# Side-chain swaps in a minibinder against IalB

An arginine projects from the strands of invasion protein IalB from Methylovirgula, bringing a positive charge to a site it shares with glutamates, isoleucines and valines. A 63-residue helical minibinder was varied against this surface. Every structure and outcome here was predicted by computer, and none was measured.

Target: MSVRVLFPACLLIAGLTAPVWAETANPPPDAAKPEKHEKLELRPGVTSKGYGSWSLRCEAGHTEGAARTCEVSETVETESGKPVAKISVGRHNPSDPLSIIVILPTNVSFPSTVHIRTDNDDKWGLELEWQRCIPGACIASADLSPATVAHWSNLDTAGKIVFRDAAGDEVGLPMSLRGFGNAYEAFNK

Starting binder: NSIFRRFSIFLVIFILQFLVEANGFDEEELDKILEDFSEDFGLSDDEVEELREAIKEMVKENQ

Co-folded model of the target and the binder:
């Protein structure tokens, strides 16, 4: 009896071959795929632009003189295009440190952390701490130092999001730093 | 304090969209989650109403 299929929140995994934990989640083969997420803009003044595997979304301030607010993100997908993780980088106020958030499905276990690994020796990796789970997602976060941003901005390779699944096994999801540097450069303007 | 207040409404949008795309949540399920979010994220009434409209579009486009 495997507890690994455990308690998917409600209704998961009905006929699966388990694509959610597949290490081969690829970017779509067609990099020119339309950015359909832009059609979900909530109000005027929201812009969105793709930078490789990353997207920059910005909203103009609602009052005169208010700073524009931006967020840099990547959606990690399975081979079939189903999202399996999201990574978001941003800050609330221009004076705040950058934060990074990873959103994962609920098939995780505690105690643990989420680790982003960018190099074989893991020198520029990052540990994210769990903040909470909600129905359908678990959320981890960390502060993102300028030194880490600078290093990641010079990479164009794959990294991994490493976490422990519900059975306690370590899982690595591929993620990409391709375009992160360009998106972050635009984030700062 | 909550990390959620460090981000703008974009984080809420990302979470809701992930729930639709990854889990197939419908409008009723997302409305319940948004209600919980409004206090945690400090959303204004205007932001909540905008997100309710966005939820309708997210669910429709995912079908």
């Amino acid at each position: 009896m495997s507890v690994r299929v455990l308690f998917p929140a409600c209704l998961l995994i009905a006929g699966l071959t388990a694509p959610v934990w597949a290490e081969t989640a690829n970017p779509p083969p067609d990099a020119a795929k339309p950015e359909k997420h832009e059609k979900l803009e909530l109000r005027p003044g929201v812009t969105s632009k793709g930078y490789g595997s990353w997207s920059l979304r910005c909203e103009a301030g609602h009052t005169e003189g208010a700073a524009r607010t931006c967020e840099v993100s990547e959606t990690v997908e399975t081979e079939s295009g189903k999202p399996v993780a999201k990574i978001s980088v941003g800050r609330h106020n221009p004076s705040d440190p950058l934060s990074i958030i990873v959103i994962l499905p609920t098939n995780v276990s505690f105690p643990s952390t989420v680790h982003i690994r960018t190099d074989n020796d893991d020198k520029w990796g990052l540990e994210l701490e769990w903040q909470r789970c909600i129905p359908g997602a678990c959320i981890a976060s960390a502060d993102l130092s300028p030194a880490t941003v600078a290093h990641w901005s010079n990479l164009d390779t794959a990294g991994k999001i490493v976490f422990r699944d519900a059975a306690g096994d370590e899982v690595g999801l591929p993620m990409s730093l391709r375009g992160f540097g360009n998106a972050y450069e635009a984030f700062n303007k | 304090n909550s990390i959620f207040r460090r981000f703008s409404i974009f984080l809420v949008i990302f979470i809701l969209q992930f729930l639709v795309e990854a889990n197939g949540f419908d409008e009723e399920e997302l409305d319940k989650i948004l209600e919980d979010f409004s206090e945690d994220f400090g959303l204004s009434d205007d932001e909540v109403e905008e997100l309710r409209e966005a939820i309708k579009e997210m669910v429709k486009e995912n079908q």

The binder's first helix lay across the target's strands. A script chose the swaps, and each trial was compared with the parent sequence, the best design up to that point.

## Trial 1: F18I+E21I

F18I+E21I was disfavored by the calculation. In helix 1, binder Phe18 had nestled among target Pro83, Val84, Ile103, Pro105 and Ala137, with binder Glu21 also against Pro83. The variant could not be placed reliably. Perhaps isoleucine could not fill the ring's space.

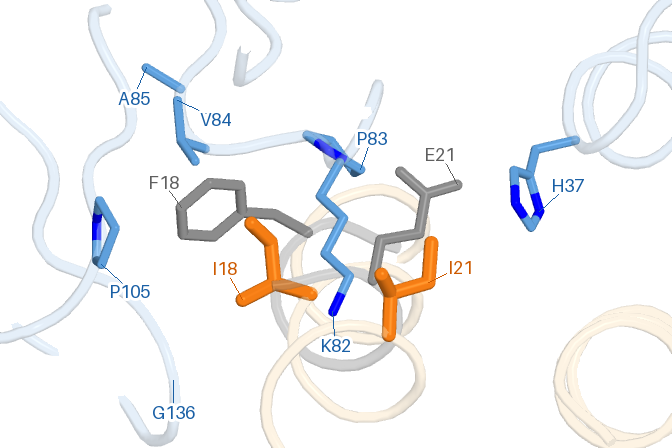
F18I+E21I near target Pro83, Val84 and Pro105, with old side chains gray, new ones orange and target residues blue. Each close-up shows one of several predicted models, with close polar atoms joined by dashes; the text goes by what most predictions agree on, which may be fewer bonds.

## Trial 2: L11Q+E29Q

L11Q+E29Q was expected to be a stronger binder and became the parent sequence. In helix 1, Gln11 touched target Ile101 as leucine had, while position 29 in helix 2 stayed off the interface. The binder shifted, gaining a salt bridge from its Arg5 to target Asp143 and losing other contacts. Neither swap could be credited alone.

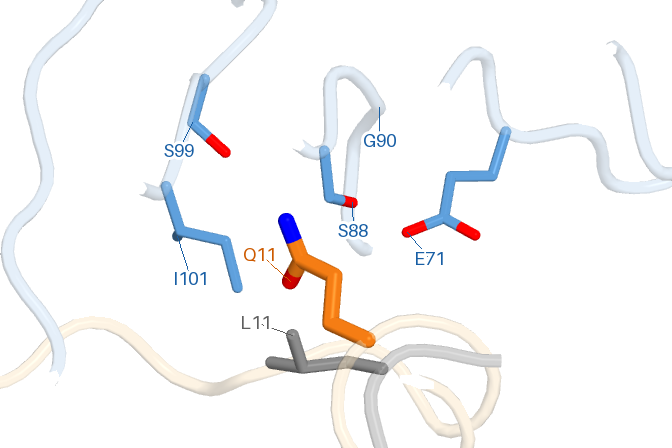
L11Q beside target Ser88, Ser99 and Ile101.

## Trial 3: Q11F+L19D

The calculation strongly disfavored Q11F+L19D, which had no dependable placement. Binder Gln11 had rested against target Ile101, and binder Leu19 against target Gly136. A bulky ring may have crowded the first spot, or a charge may have been costly to bury at the second.

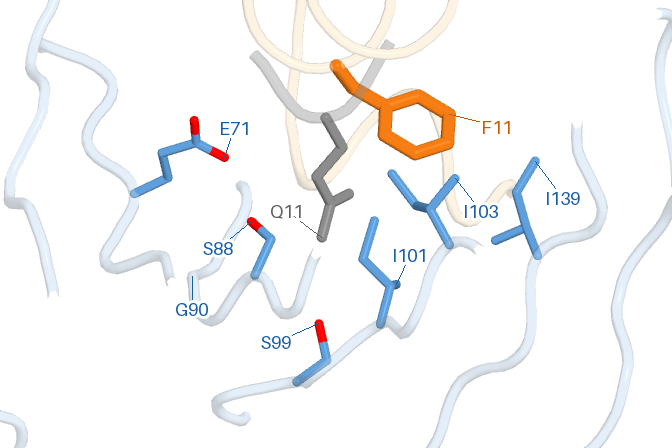
Q11F near target Ser88, Gly90 and Ile101.

## Trial 4: F7I+I33D+E57H

F7I+I33D+E57H was expected to be a much weaker binder. The binder's loop residue Phe7 had touched target Ile139, its Ile33 in helix 2 had met target Pro135, and its Glu57 in helix 3 had no lasting partner. The new arrangement was uncertain, but aspartate plausibly made a poor neighbor for the nonpolar proline.

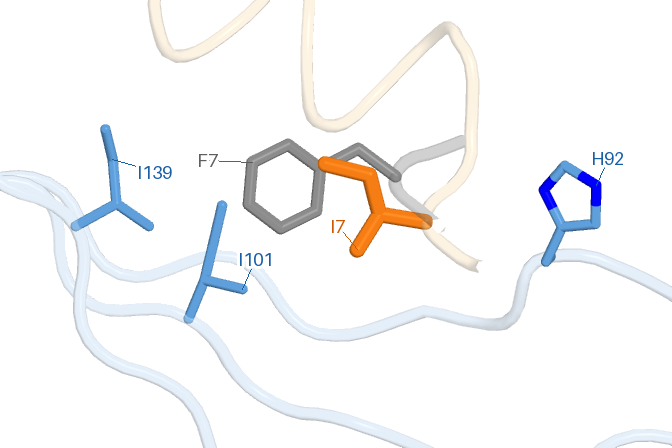
F7I near target His92, Ile101 and Ile139, with the variant laid onto the earlier design's pose.

## Trial 5: I3M+E57Y

With I3M+E57Y, predicted binding was essentially unchanged. Near the binder's N-terminus, position 3 went from grazing target Gln131 to grazing Arg132. Binder Tyr57 reached target Leu42, but this added nonpolar contact brought no evident benefit.

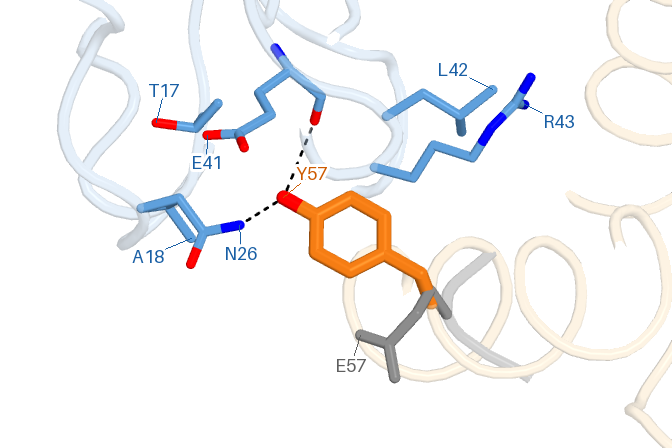
E57Y near target Glu41, Leu42 and Arg43.

## Trial 6: R5H+F18V

R5H+F18V was heavily disfavored. The binder's loop residue 5 exchanged its salt bridge to target Asp143 for a backbone hydrogen bond to His92. In a shifted pose, binder Val18 met only target Gly136, suggesting that it was too short for the phenylalanine's pocket.

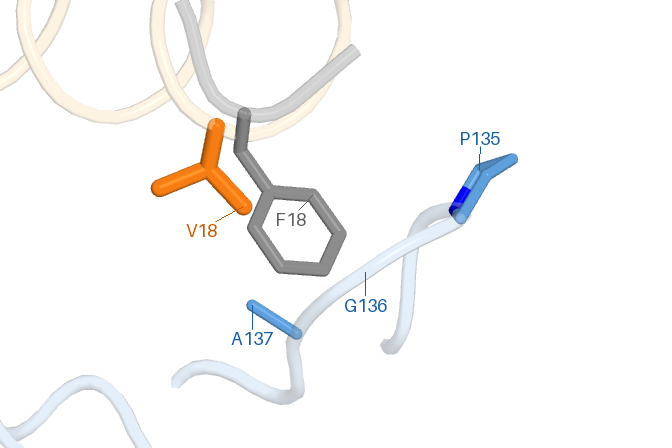
F18V near target Pro135, Gly136 and Ala137, with the old binder laid onto the new pose.

## Trial 7: Q17Y+E21Y

Much weaker binding was expected of Q17Y+E21Y. In helix 1, Gln17 had touched target Leu40, and Glu21 target Pro83. Rings on neighboring turns may have been too bulky here, though the modelled complex was too uncertain to tell.

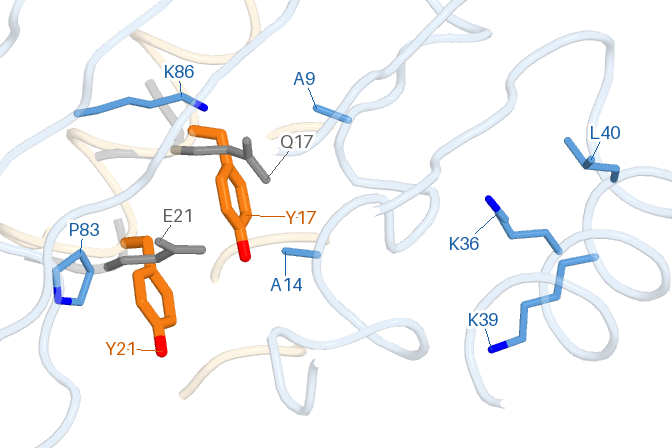
Q17Y+E21Y near target Leu40, Pro83 and Lys86.

## Trial 8: R5A+F7L+I15V

The calculation rated R5A+F7L+I15V about level with the parent sequence. Binder Ala5 gave up the salt bridge to target Asp143, Leu7 moved from target Ile139 to Ile101, and Val15 kept isoleucine's contacts with target Ile103 and Ile139. The salt bridge thus looked dispensable, pointing to F18V as the likelier problem in trial 6.

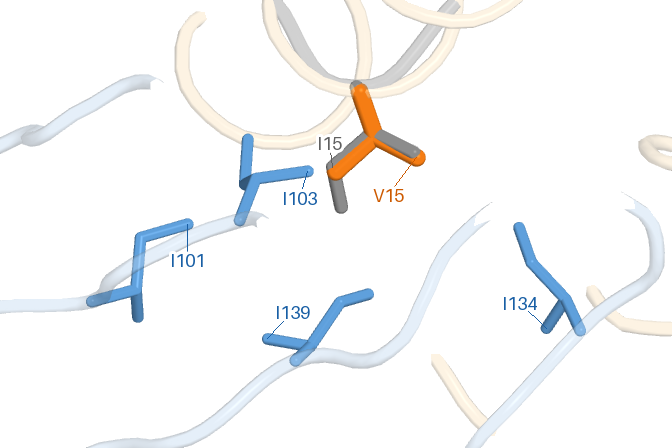
I15V beside target Ile103 and Ile139.

## Trial 9: F18Y+D40E

F18Y+D40E was neither favored nor disfavored. Binder Tyr18 stayed in the pocket by target Ile103 and Ala137, adding a hydrogen bond to the Val84 backbone. In helix 2, Glu40 preserved aspartate's salt bridge to target Arg132. Both swaps retained the essential chemistry.

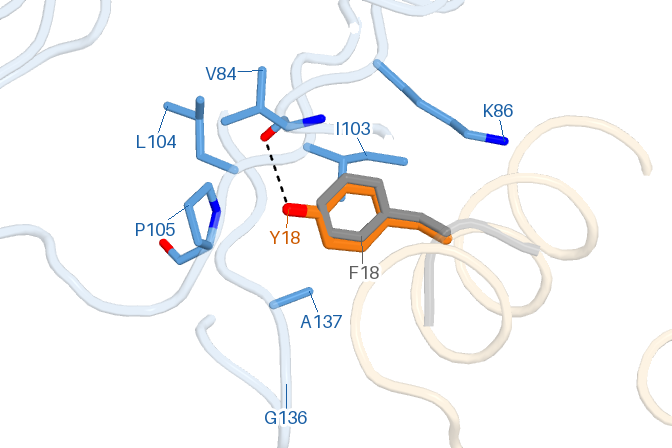
F18Y among target Val84, Ile103 and Ala137.

## Trial 10: I9V+F10K+F18Y

Little change in binding was predicted for I9V+F10K+F18Y. Binder position 9 remained out of contact, and Tyr18 again bonded to the target's Val84 backbone. In helix 1, Phe10 had spread over target Arg57 to Glu59 and Thr69 to Glu71, whereas lysine reached only Thr69. That ring was apparently replaceable.

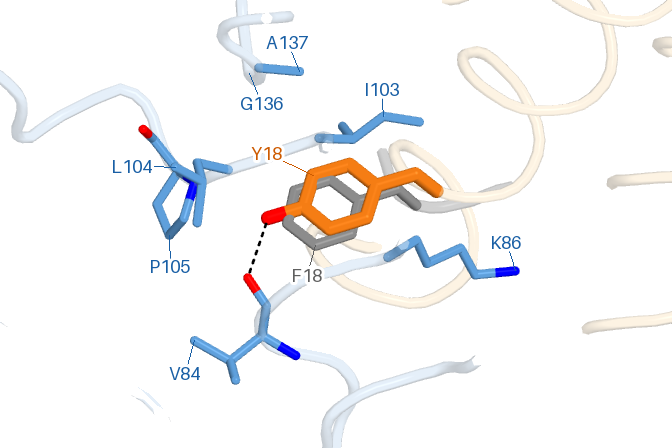
F18Y beside target Val84, Lys86 and Ile103.

## Trial 11: F10H+A22Y+F25R

F10H+A22Y+F25R was expected to be a weaker binder. The binder sat differently, its His10 leaving the Phe10 site and only brushing target Ile101. Binder Tyr22 lost alanine's contacts with target Lys82 and Pro83, and Arg25 lost the loop phenylalanine's hold on target Pro135. Any of these could have mattered.

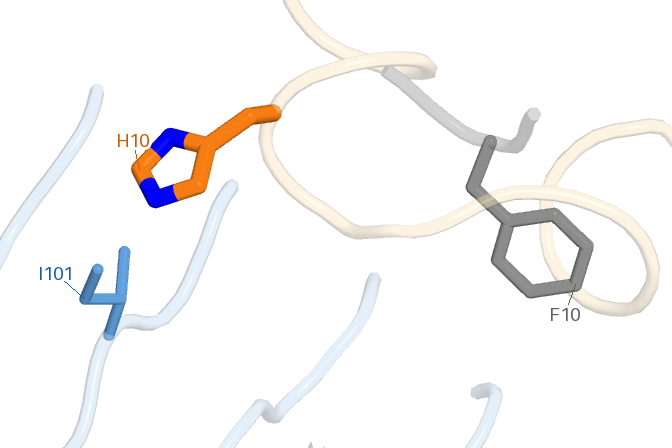
F10H near target Ile101, with the old binder laid onto the new pose.

## Trial 12: F18Y+E49G

The calculation was indifferent to F18Y+E49G. Binder position 49 in helix 3 had no regular partner before or after. Tyr18 once more occupied the pocket and bonded to the target's Val84 backbone, so the extra hydroxyl seemed to be accommodated without reward.

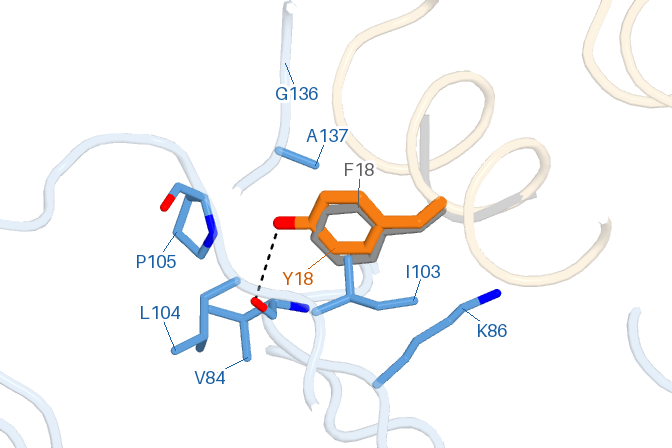
F18Y within reach of target Val84, Leu104 and Ala137.

## Trial 13: A22G+E49M

A22G+E49M was disfavored. Binder Ala22 had lain against target Pro83 and made a backbone hydrogen bond to Lys82, which glycine merely skimmed. Binder Met49 stayed clear of the target. Glycine was the likelier cause, since it removes a methyl group and tends to loosen helices.

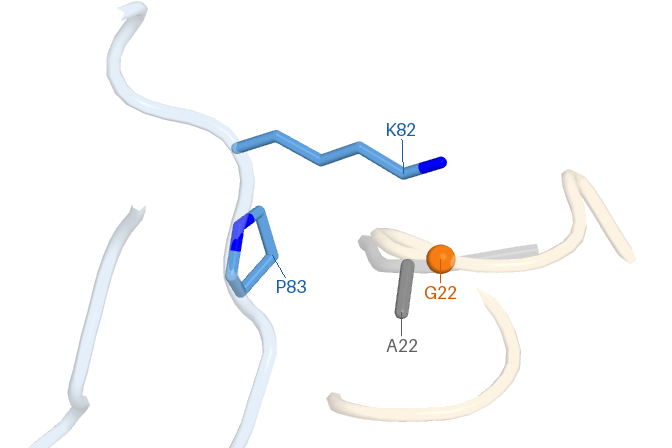
A22G beside target Lys82 and Pro83.

## Trial 14: F10L+E57Q

The calculation favored F10L+E57Q, making it the parent sequence. Binder Leu10 kept most of the ring's partners, including target Cys58, Cys70 and Glu71, while binder Gln57 lightly touched target Lys39 and Leu42. Binder Glu50 gained a hydrogen bond to target His62. Leucine may have fitted the strands more easily, but its effect was not isolated.

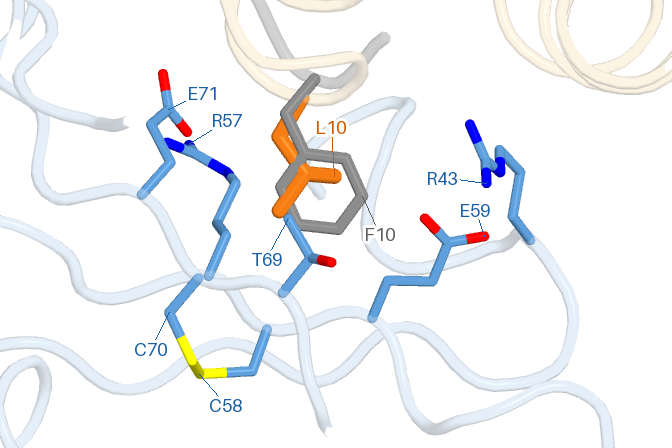
F10L against target Cys58, Thr69, Cys70 and Glu71.

## Trial 15: F14S+K32E+E50R

F14S+K32E+E50R was expected to be a stronger binder and was carried forward. In helix 1, Ser14 replaced a ring lying against polar side chains and hydrogen-bonded to target Arg57 and Glu71. In helix 3, Glu50 had paired with target Arg43 but sat near the like-charged Glu59; arginine instead formed a salt bridge with Glu59 and kept the His62 bond. Binder position 32 stayed unengaged. Better polar matching at either contact could explain the gain.

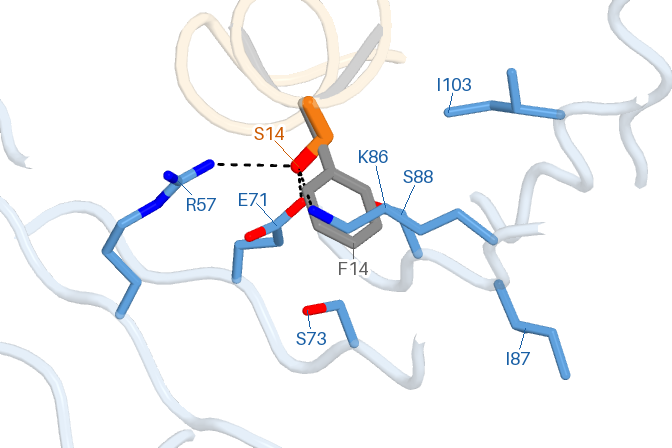
F14S near target Arg57, Glu71 and Lys86.

## Trial 16: F18D+F37M+E47K

F18D+F37M+E47K was sharply disfavored. Binder Asp18 retained only target Ile103 from the pocket, and Met37 in helix 2 loosened phenylalanine's contact with target Ile134. In helix 3, Lys47 turned a faint contact with target His92 into a hydrogen bond. A small, charged group in a largely nonpolar pocket probably cost the most.

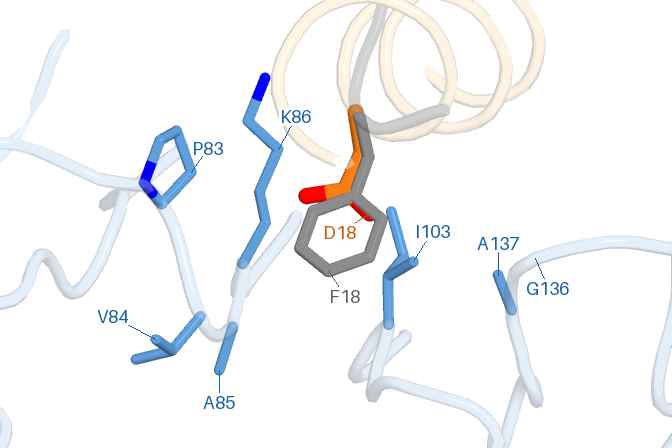
F18D near target Pro83, Ile103 and Ala137.

## Trial 17: F7I+R50Q

F7I+R50Q was expected to bind about as well as the parent sequence. Binder position 7 traded contacts with target Ser99, Ile101 and Ser141 for a backbone hydrogen bond to His92, making F7I a less likely culprit in trial 4. Binder Gln50 kept the bond to target His62 without the Glu59 salt bridge, so a positive charge seemed optional.

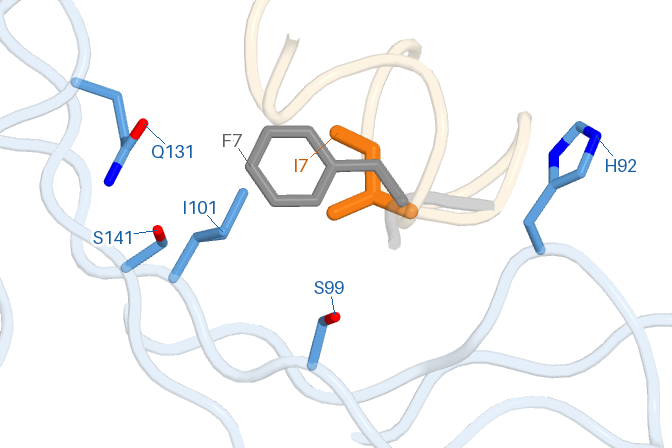
F7I near target His92, Ser99 and Ile101.

## Trial 18: A22K+R50E

A weaker binder was predicted from A22K+R50E. Binder position 22 went from skirting target Lys82 and Pro83 to touching Pro105. Binder Glu50 lost the His62 bond and faced target Glu59 with a like charge. Repulsion was a plausible cause, though the lysine may have contributed.

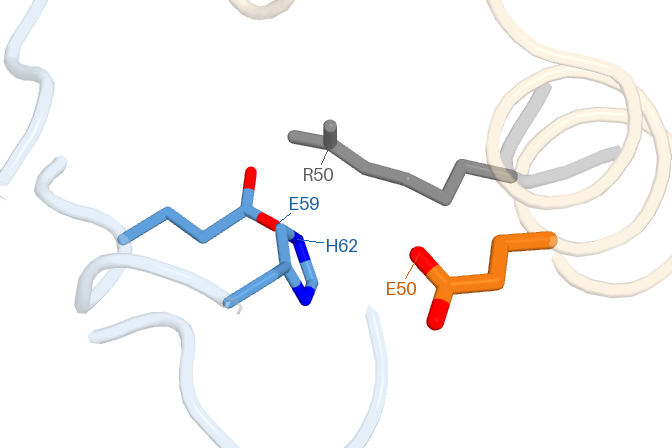
R50E beside target Glu59 and His62.

## The resulting design

The best design came from trial 15 and carried F10L+L11Q+F14S+E29Q+K32E+E50R+E57Q. It was expected to be a far stronger binder than the start, with a confidently modelled interface.

Final binder: NSIFRRFSILQVISILQFLVEANGFDEEQLDEILEDFSEDFGLSDDEVERLREAIKQMVKENQ

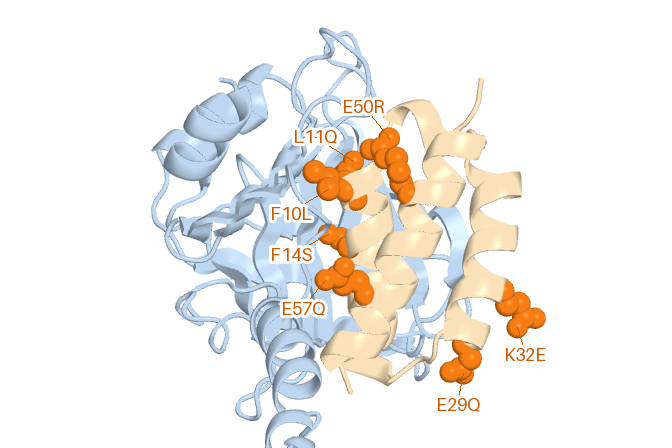
The whole final complex, with the target pale blue, the binder pale orange and side chains that differ from the start as orange spheres.

## What this target wants

The predictions favored an aromatic anchor at binder position 18, phenylalanine or tyrosine, in the pocket around target Val84, Ile103 and Ala137. Around it, nonpolar binder residues covered nonpolar surface: position 15 against target Ile103 and Ile139, 19 against Gly136, 25 and 33 against Pro135, and 37 against Ile134.

Earlier in helix 1, the favored design was smaller and more polar. Binder Leu10 lay over the target's cysteines, Gln11 bonded to the backbone of target Ser88 and Ser99, and Ser14 engaged target Arg57 and Glu71. Arginine or glutamine at binder position 50 suited target Glu59 and His62, and an acid at binder position 40 paired with target Arg132.

The calculation disfavored designs with isoleucine, valine or aspartate at binder position 18, aspartate at 19 or 33, phenylalanine at 11, paired tyrosines at 17 and 21, or a replacement for Ala22. It also argued against an acid at 50 beside target Glu59. Because the swaps came in groups, these preferences remained inferences.